Engineer: The target is an HTH cro/C1-type domain-containing protein: MTGPELKQLRNDLSDALERKLTAADMAKLCGLPEQGGGDTIRRWEVSGPTPSATKVLRVLAMASERYPILEKFDIFDRHDVREEDRPAKRAAFRQQMRDEARRRLG

The starting binder is a nanobody, numbered sequentially along its chain: QVQLQESGGGLVQPGGSLRLSCAASGTSFFLLFMGWYRQAPGKERELVASIFSDGSTAYAESVEGRFTISRDNVKNTLYLQMNSLKPEDTAMYYCRDMLLDSWGQGTQVTVSS

Structure prediction before any mutation:
């Protein structure tokens, strides 16, 4: 993930959560320290996040319909979810991600 | 990064119970898709139970009705309640974050008379 891609992700997550996310909000969602976490996000939006942070950011991206990671990842194979049920389960998961993110942000 | 640490394993008699815990640290993610796996000596690692973000669960047929997966999102902890334990449940048990593909180091469960 590049710096510009992370900046675009913050905008797309802001749309998904229906609130403007600050760099500090993104830091909170990534599990970064409260002190300096926002500065770290701003730096990553220029130079790119670390590989480990990219994994976390890809999971966050699942909250946005603009990132069809769930469809590519296909996590339902392990739960024997029928193909016809998967679109509804993906939508429910995406909404759960949004609800959890909102709750964590307060 | 995510760190997963299992605990609660041990030696137990057939018919006994154990509760495994998996503590997640270093992450602010939510335990959205988590699983317990086990590996018996000479066998491949197998999925025992999994829990998805909507609270739905899936179990291996061999443990259904005896094992219960649950989570506590406040404590960032995944649990496996194992009841009516049998000698064939003897294995190393692993916690996995299935979205991040992260594994714990395992806790040994031994069911022996």
């Amino acid at each position: 993930m590049t710096g510009p891609e992370l900046k675009q992700l913050r905008n797309d997550l802001s749309d998904a959560l229906e609130r403007k996310l600050t760099a500090a909000d993104m830091a909170k969602l990534c599990g970064l320290p409260e002190q300096g976490g926002g500065d770290t996000i701003r730096r990553w939006e220029v130079s790119g996040p670390t590989p480990s942070a990219t994994k976390v950011l890809r999971v966050l991206a699942m909250a946005s319909e603009r990132y069809p990671i769930l469809e590519k990842f296909d996590i339902f194979d392990r739960h024997d979810v029928r193909e016809e049920d998967r679109p509804a389960k993906r939508a429910a998961f995406r909404q759960q991600m949004r609800d959890e993110a909102r709750r964590r942000l307060g | 990064q995510v760190q997963l640490q299992e605990s609660g394993g041990g030696l137990v008699q057939p018919g006994g119970s154990l509760r495994l815990s998996c503590a997640a640290s270093g992450t602010s993610f939510f335990l959205l898709f988590m699983g317990w796996y086990r590996q018996a000596p000479g066998k491949e690692r197998e999925l025992v139970a999994s829990i998805f973000s909507d609270g739905s669960t899936a179990y291996a047929e061999s443990v259904e009705g005896r094992f219960t997966i649950s989570r506590d999102n406040v404590k960032n902890t995944l649990y496996l309640q194992m009841n009516s334990l049998k000698p064939e449940d003897t294995a190393m048990y692993y916690c996995r974050d299935m979205l991040l593909d992260s594994w714990g180091q395992g806790t040994q469960v031994t069911v022996s008379s």

Where does it sit?

Analyst: On a mostly helical surface. CDR1 reaches the target's F93, M97 and E100, CDR2 its I75, H79 and K89, and CDR3 its V59 and M62. Every structure and binding effect here is computed, not measured. Each mutant is compared with the parent, the best design so far.

Engineer: Do L32S in CDR1 and F52M in CDR2 help or hurt?

Analyst: They are predicted to hurt. L32 packs against the target's F93 and M97, and F52 against I75, F76 and F93. Serine may surrender hydrophobic contact, but the mutant has no reliable pose to inspect.

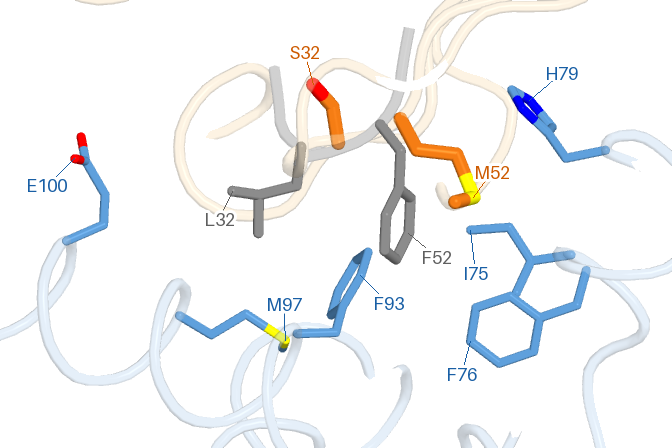
L32S and F52M near target I75, F93 and M97, with old side chains gray, new ones orange and target residues blue. Throughout, dashed lines are the polar contacts of just the one model drawn; the text follows the consensus of the predictions, so the two can differ.

Engineer: How does F30W with L32F and S53Y stack up against the parent?

Analyst: Ahead in predicted binding, so it becomes the parent. In CDR1, W30 adds the target's L60, M97 and A101, while F32 adds Q96 and E100. In CDR2, Y53 gains A92 and a hydrogen bond to the target's K89 backbone. Larger aromatics probably cover the helical surface better, though the credit is shared.

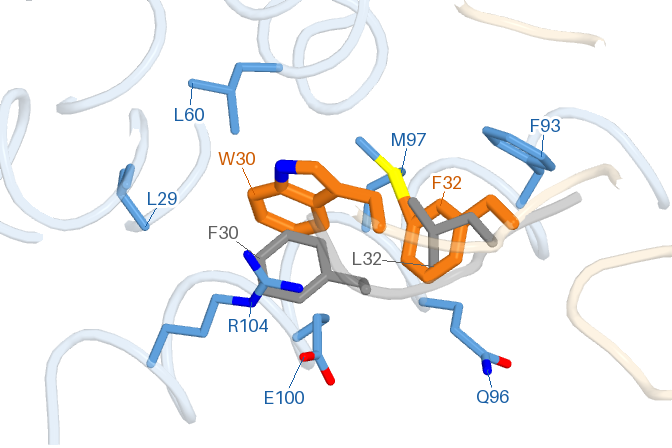
F30W and L32F beside target L60, F93, M97 and E100.

Engineer: Would F32Y, Y53R and CDR3's L99I bind any differently?

Analyst: Yes, far more weakly in the prediction, with no trustworthy pose. All three original residues pack against the target, L99 on V59 and M62. An added hydroxyl, a charge or altered branching could each disturb that fit.

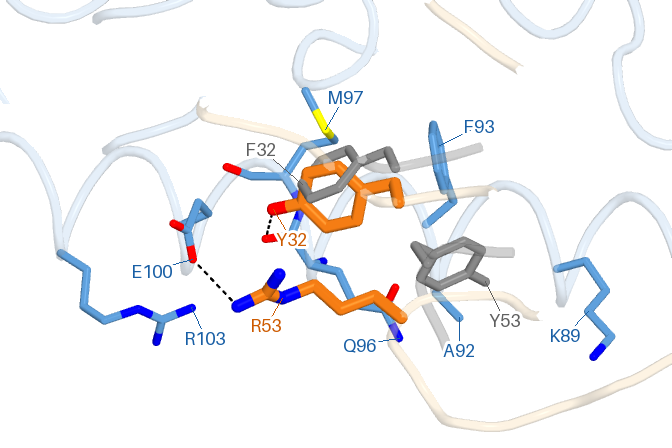
F32Y and Y53R near target K89, F93 and M97.

Engineer: What consequence do S28A in CDR1 and S50M in CDR2 have?

Analyst: Predicted binding becomes much weaker. S28 touches the target's C30 and V56, and S50 hydrogen-bonds to its H79. Both hydroxyls disappear, but without a dependable pose the cause stays uncertain.

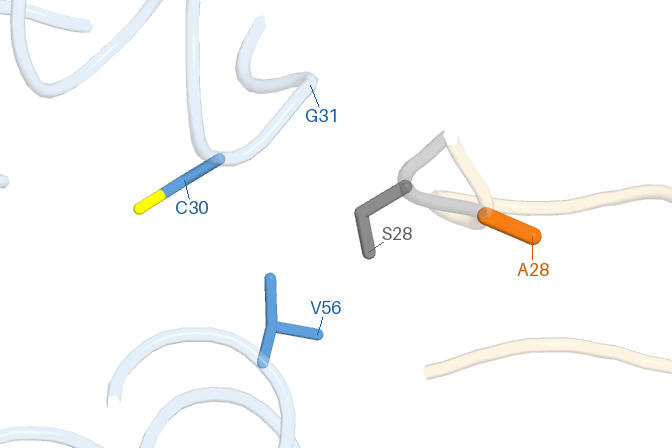
S28A, laid onto the parent's pose, near target C30, G31 and V56.

Engineer: Would you expect F52M alone to loosen the hold?

Analyst: No, it tightens the modelled hold and is carried forward. Methionine keeps the target's I75, F76 and H79, while the binder's F33 gains F93. A flexible chain may let its neighbors settle. The earlier setback could therefore reflect L32S or the different parent.

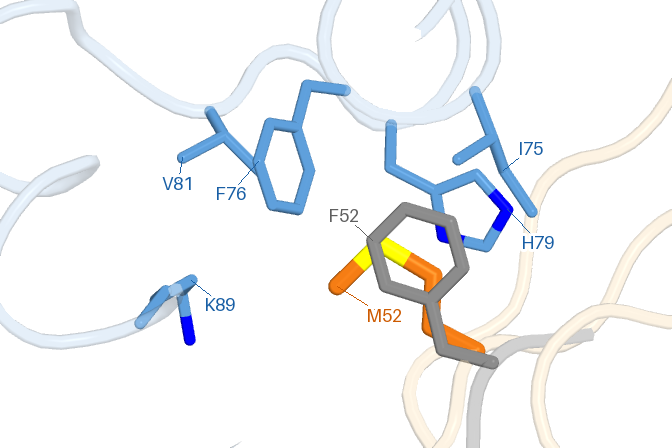
F52M beside target I75, F76 and H79.

Engineer: Does M98K in CDR3 help or hurt?

Analyst: It hurts, by prediction. Methionine rests on the target's I75, whereas lysine only grazes F73 and D77, and the binder's M52 also loses I75. A charge seems ill suited to this hydrophobic spot.

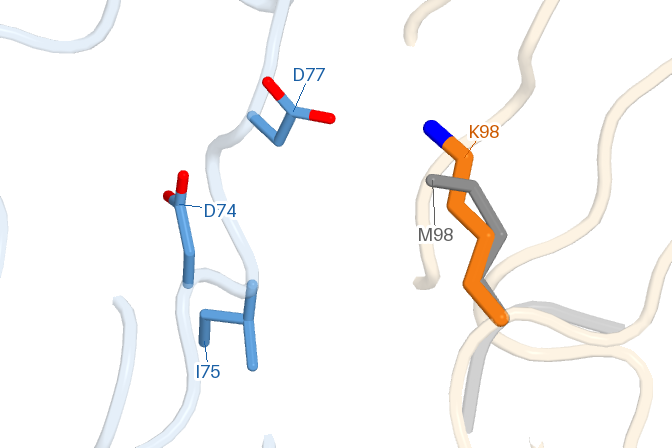
M98K near target D74, I75 and D77.

Engineer: How does F33L in CDR1 compare?

Analyst: It falls behind in predicted binding. Phenylalanine spans the target's F73, I75 and F93, but leucine reaches only I75. Hydrophobicity alone appears insufficient without the ring's reach.

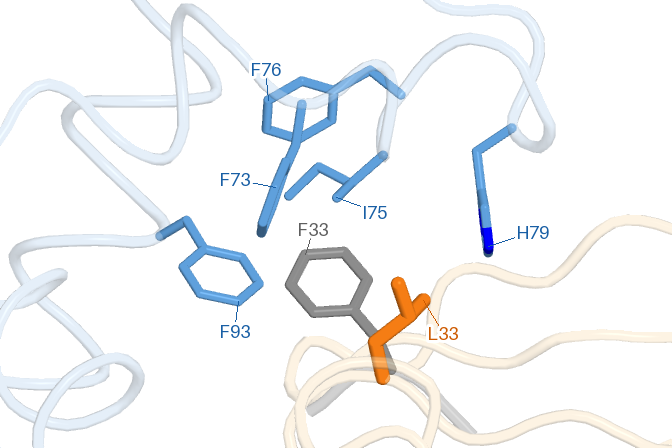
F33L beside target F73, I75 and F93.

Engineer: Would S56K in CDR2 change binding?

Analyst: Yes, it is predicted to be weaker. S56 hydrogen-bonds to the target's H79 through both backbone and side chain. Lysine merely lies against H79 and V81, apparently a poor exchange.

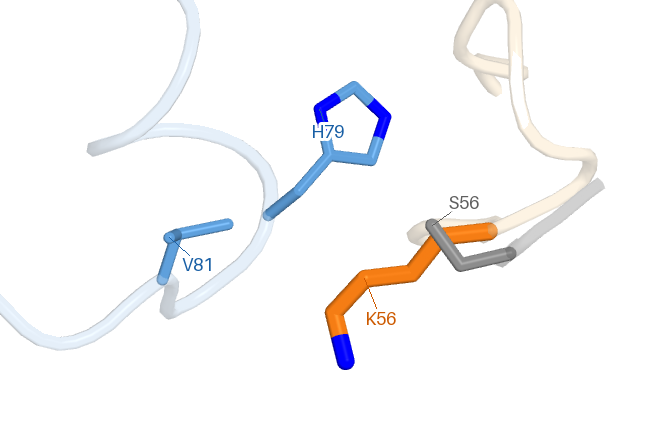
S56K beside target H79 and V81.

Engineer: What follows from F32I with M98I?

Analyst: Much weaker computed binding. I32 keeps the target's F93 and M97 but loses Q96 and E100, and I98 trades I75 for F73. The binder's R96 also nears the target's R78, so repulsion may compound the reduced packing.

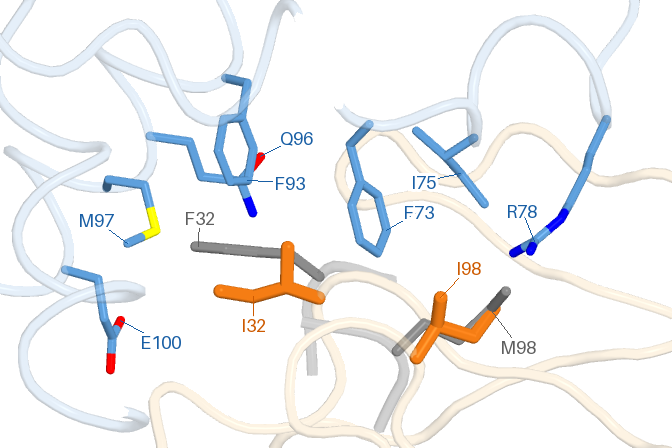
F32I and M98I near target F73, I75, F93 and M97.

Engineer: Would I51L in CDR2 loosen the hold?

Analyst: No, the predicted hold is about the same, and the parent stays. Either side chain only brushes the target's I75 and H79, so there is probably little to gain or lose.

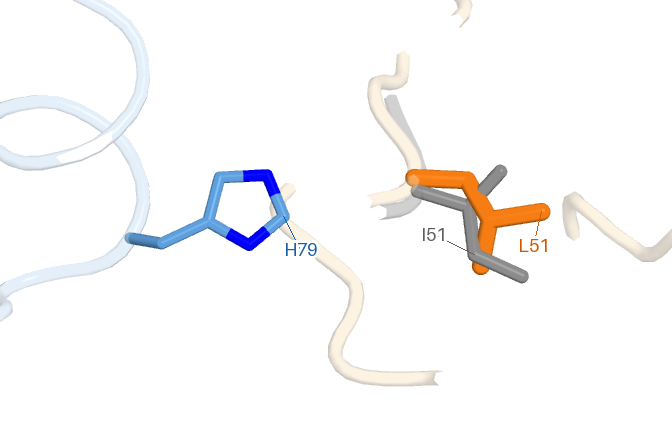
I51L near target H79.

Engineer: Do W30F and F32P help or hurt?

Analyst: The prediction says they hurt. F30 gains the target's Q96 but loses V59 and L60, and P32 retains only F93. Both cover less surface, and proline may also constrain the loop.

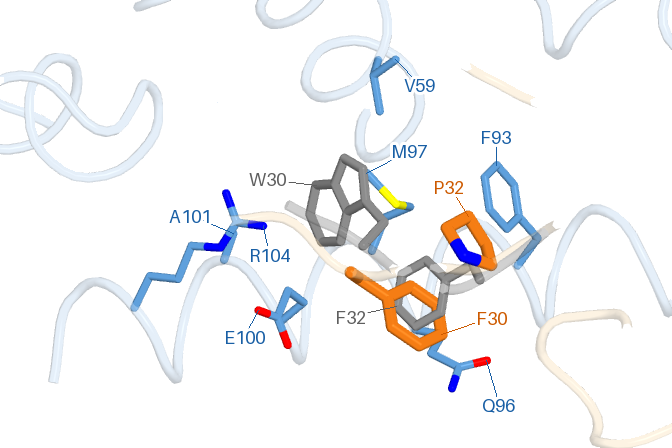
W30F and F32P near target V59, F93 and M97.

Engineer: Where does CDR1's F29W with F32Q and Y53M stand?

Analyst: Far behind in modelled binding. W29 keeps the target's L60 and R104, but polar Q32 finds no stable partner. M53 loses the hydrogen bond to the target's K89, and S56 loses one to H79. Those losses plausibly outweigh tryptophan's new contacts.

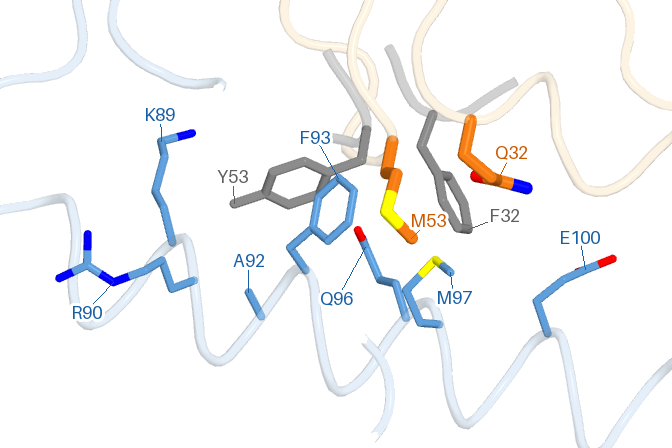
F32Q and Y53M near target K89, F93 and M97.

Engineer: Would W30F with F33G bind differently?

Analyst: Yes, the expected binding is far weaker, and no convincing pose emerges. Glycine removes the ring that spans the target's F73, I75 and F93, probably leaving a gap, while position 30 also shrinks.

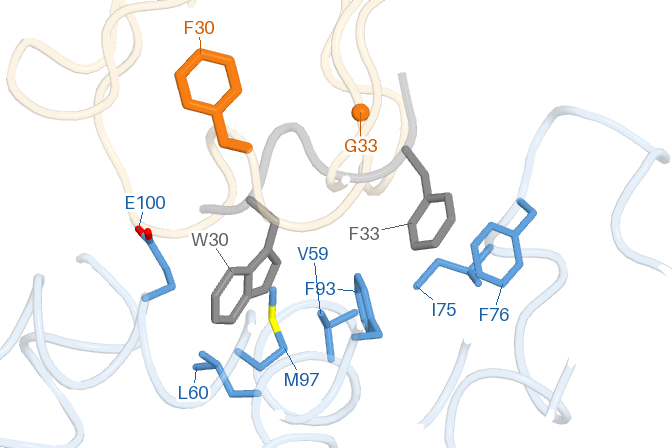
W30F and F33G near target L60, I75 and F93.

Engineer: What is the consequence of F29S with CDR2's T57E?

Analyst: Predicted binding becomes much stronger, making this the parent. S29 gives up packing on the target's L60 and R104 and a backbone hydrogen bond, while position 57 still only skims H79. W30 trades the target's V59 for L29 and A101, and S28 gains V56. CDR1 may settle better, but the contacts don't explain so large a gain.

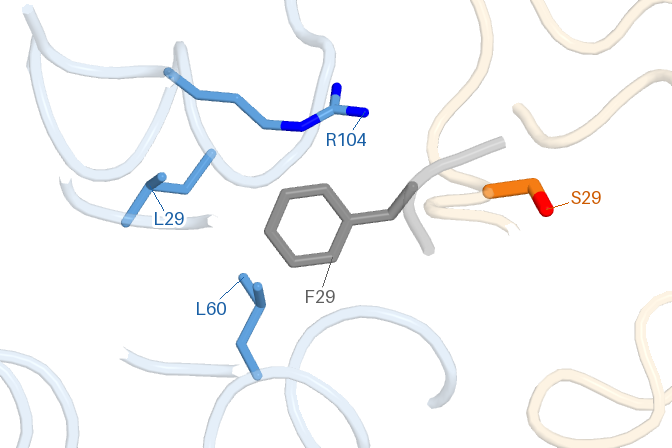
F29S near target L29, L60 and R104.

Engineer: Would you expect S56R with CDR3's S102R to loosen the hold?

Analyst: Yes, greatly, in the prediction. R102 gains hydrogen bonds to the target's S52, but R56 replaces serine's bonding to H79 with a bond to its backbone and approaches the positive K89. F33 also loses the target's L70 and F93. Repulsion and lost packing may both contribute.

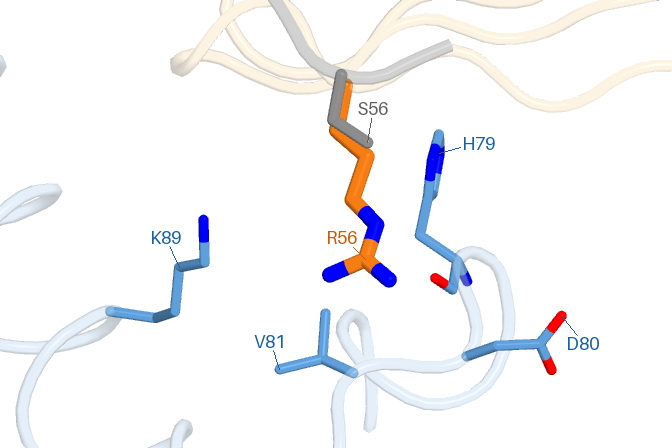
S56R near target H79 and K89.

Engineer: Do S28D, F33L and CDR2's Y59H help or hurt?

Analyst: They hurt predicted binding badly. D28 still touches the target's V56, and position 59 has no lasting contact either way. L33 loses the target's L70, F73 and F93, echoing its effect alone, though the other substitutions may add to the drop.

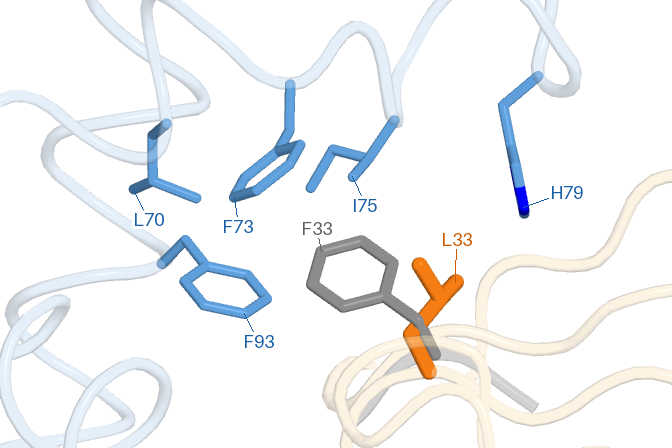
F33L beside target L70, F73, I75 and F93.

Engineer: How does F32I with F33L stack up?

Analyst: Far behind in computed binding. I32 loses the target's Q96 and E100, and L33 holds only I75. Aliphatic chains seem unable to cover what the adjacent rings do.

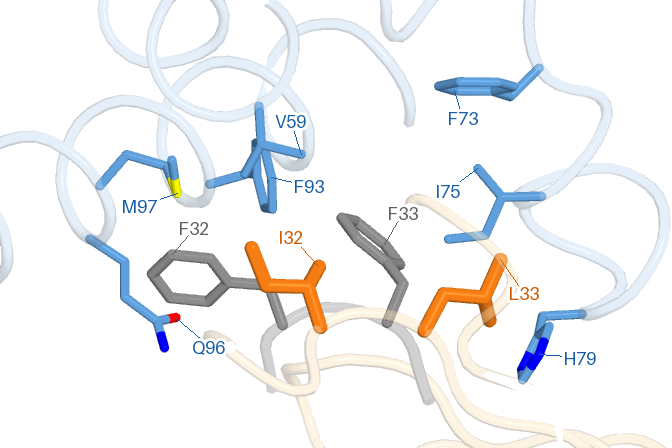
F32I and F33L near target I75, F93 and M97.

Engineer: Would S50E, Y53L and A58T, all in CDR2, alter binding?

Analyst: Yes, it is predicted to be far weaker. E50 keeps a hydrogen bond to the target's H79 and adds a salt bridge with R78. However, L53 retains only Q96, and T58 hardly reaches H79, where alanine packs. The salt bridge apparently cannot compensate.

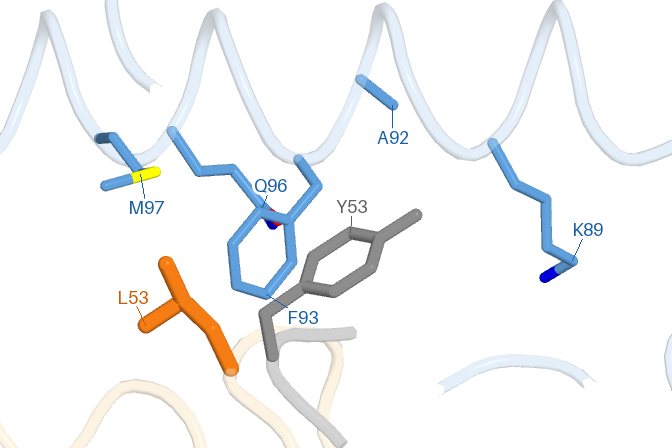
Y53L near target K89, A92, F93 and Q96.

Engineer: What do S50N, I51V and Y53F do?

Analyst: They make modelled binding much weaker. N50 still bonds to the target's H79, but S56 no longer does, and V51 loses its faint contact. F53 preserves the packing but lacks the hydroxyl for the target's K89 backbone. The lost hydrogen bonds are plausible causes.

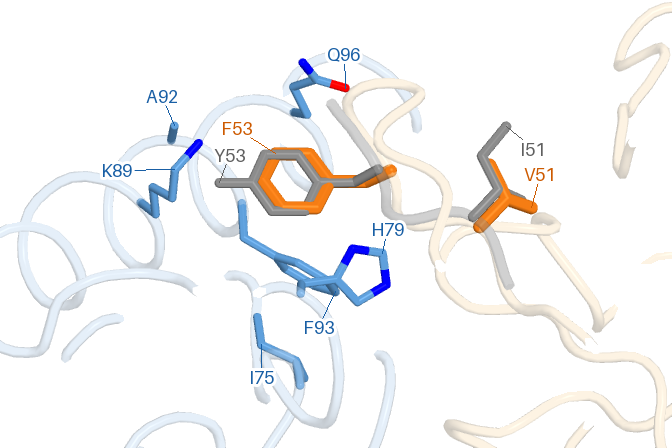
I51V and Y53F near target H79, K89 and F93.

Engineer: Which design is best overall?

Analyst: The one carrying F29S, F30W, L32F, F52M, S53Y and T57E. It has a confidently modelled interface and far better predicted binding than the start: QVQLQESGGGLVQPGGSLRLSCAASGTSSWLFFMGWYRQAPGKERELVASIMYDGSEAYAESVEGRFTISRDNVKNTLYLQMNSLKPEDTAMYYCRDMLLDSWGQGTQVTVSS

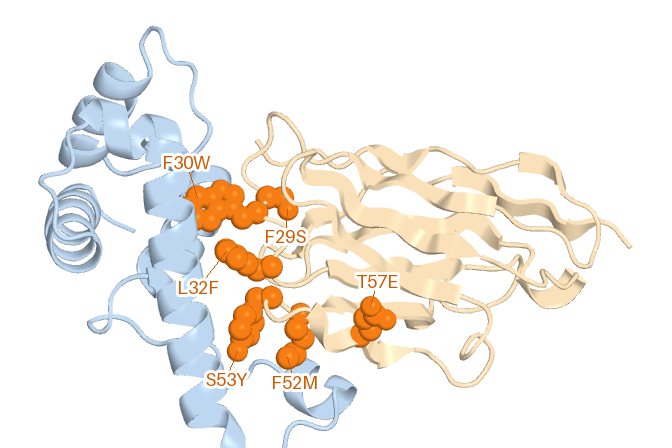
The final complex, with the target pale blue, the binder pale orange and changed side chains as orange spheres.

Engineer: So what does this target want from a binder?

Analyst: The predictions favor broad aromatic coverage: W30 and F32 along the target's F93 to R104 stretch, F33 across L70, F73, I75 and F93, and Y53 packing while bonding to the K89 backbone. They favor flexible methionines at 52 and 98 against the target's I75, with L99 and L100 covering its V59.

Around the target's H79, they favor small serines at 50 and 56 for hydrogen bonding, with D54 pairing with K89 nearby. S29 and E57 are favored as a pair, despite making little contact. They disfavor lysine at 56 or 98 and shrinking F33, and, on the evidence of combined substitutions only, replacing W30, F32, S50 or Y53.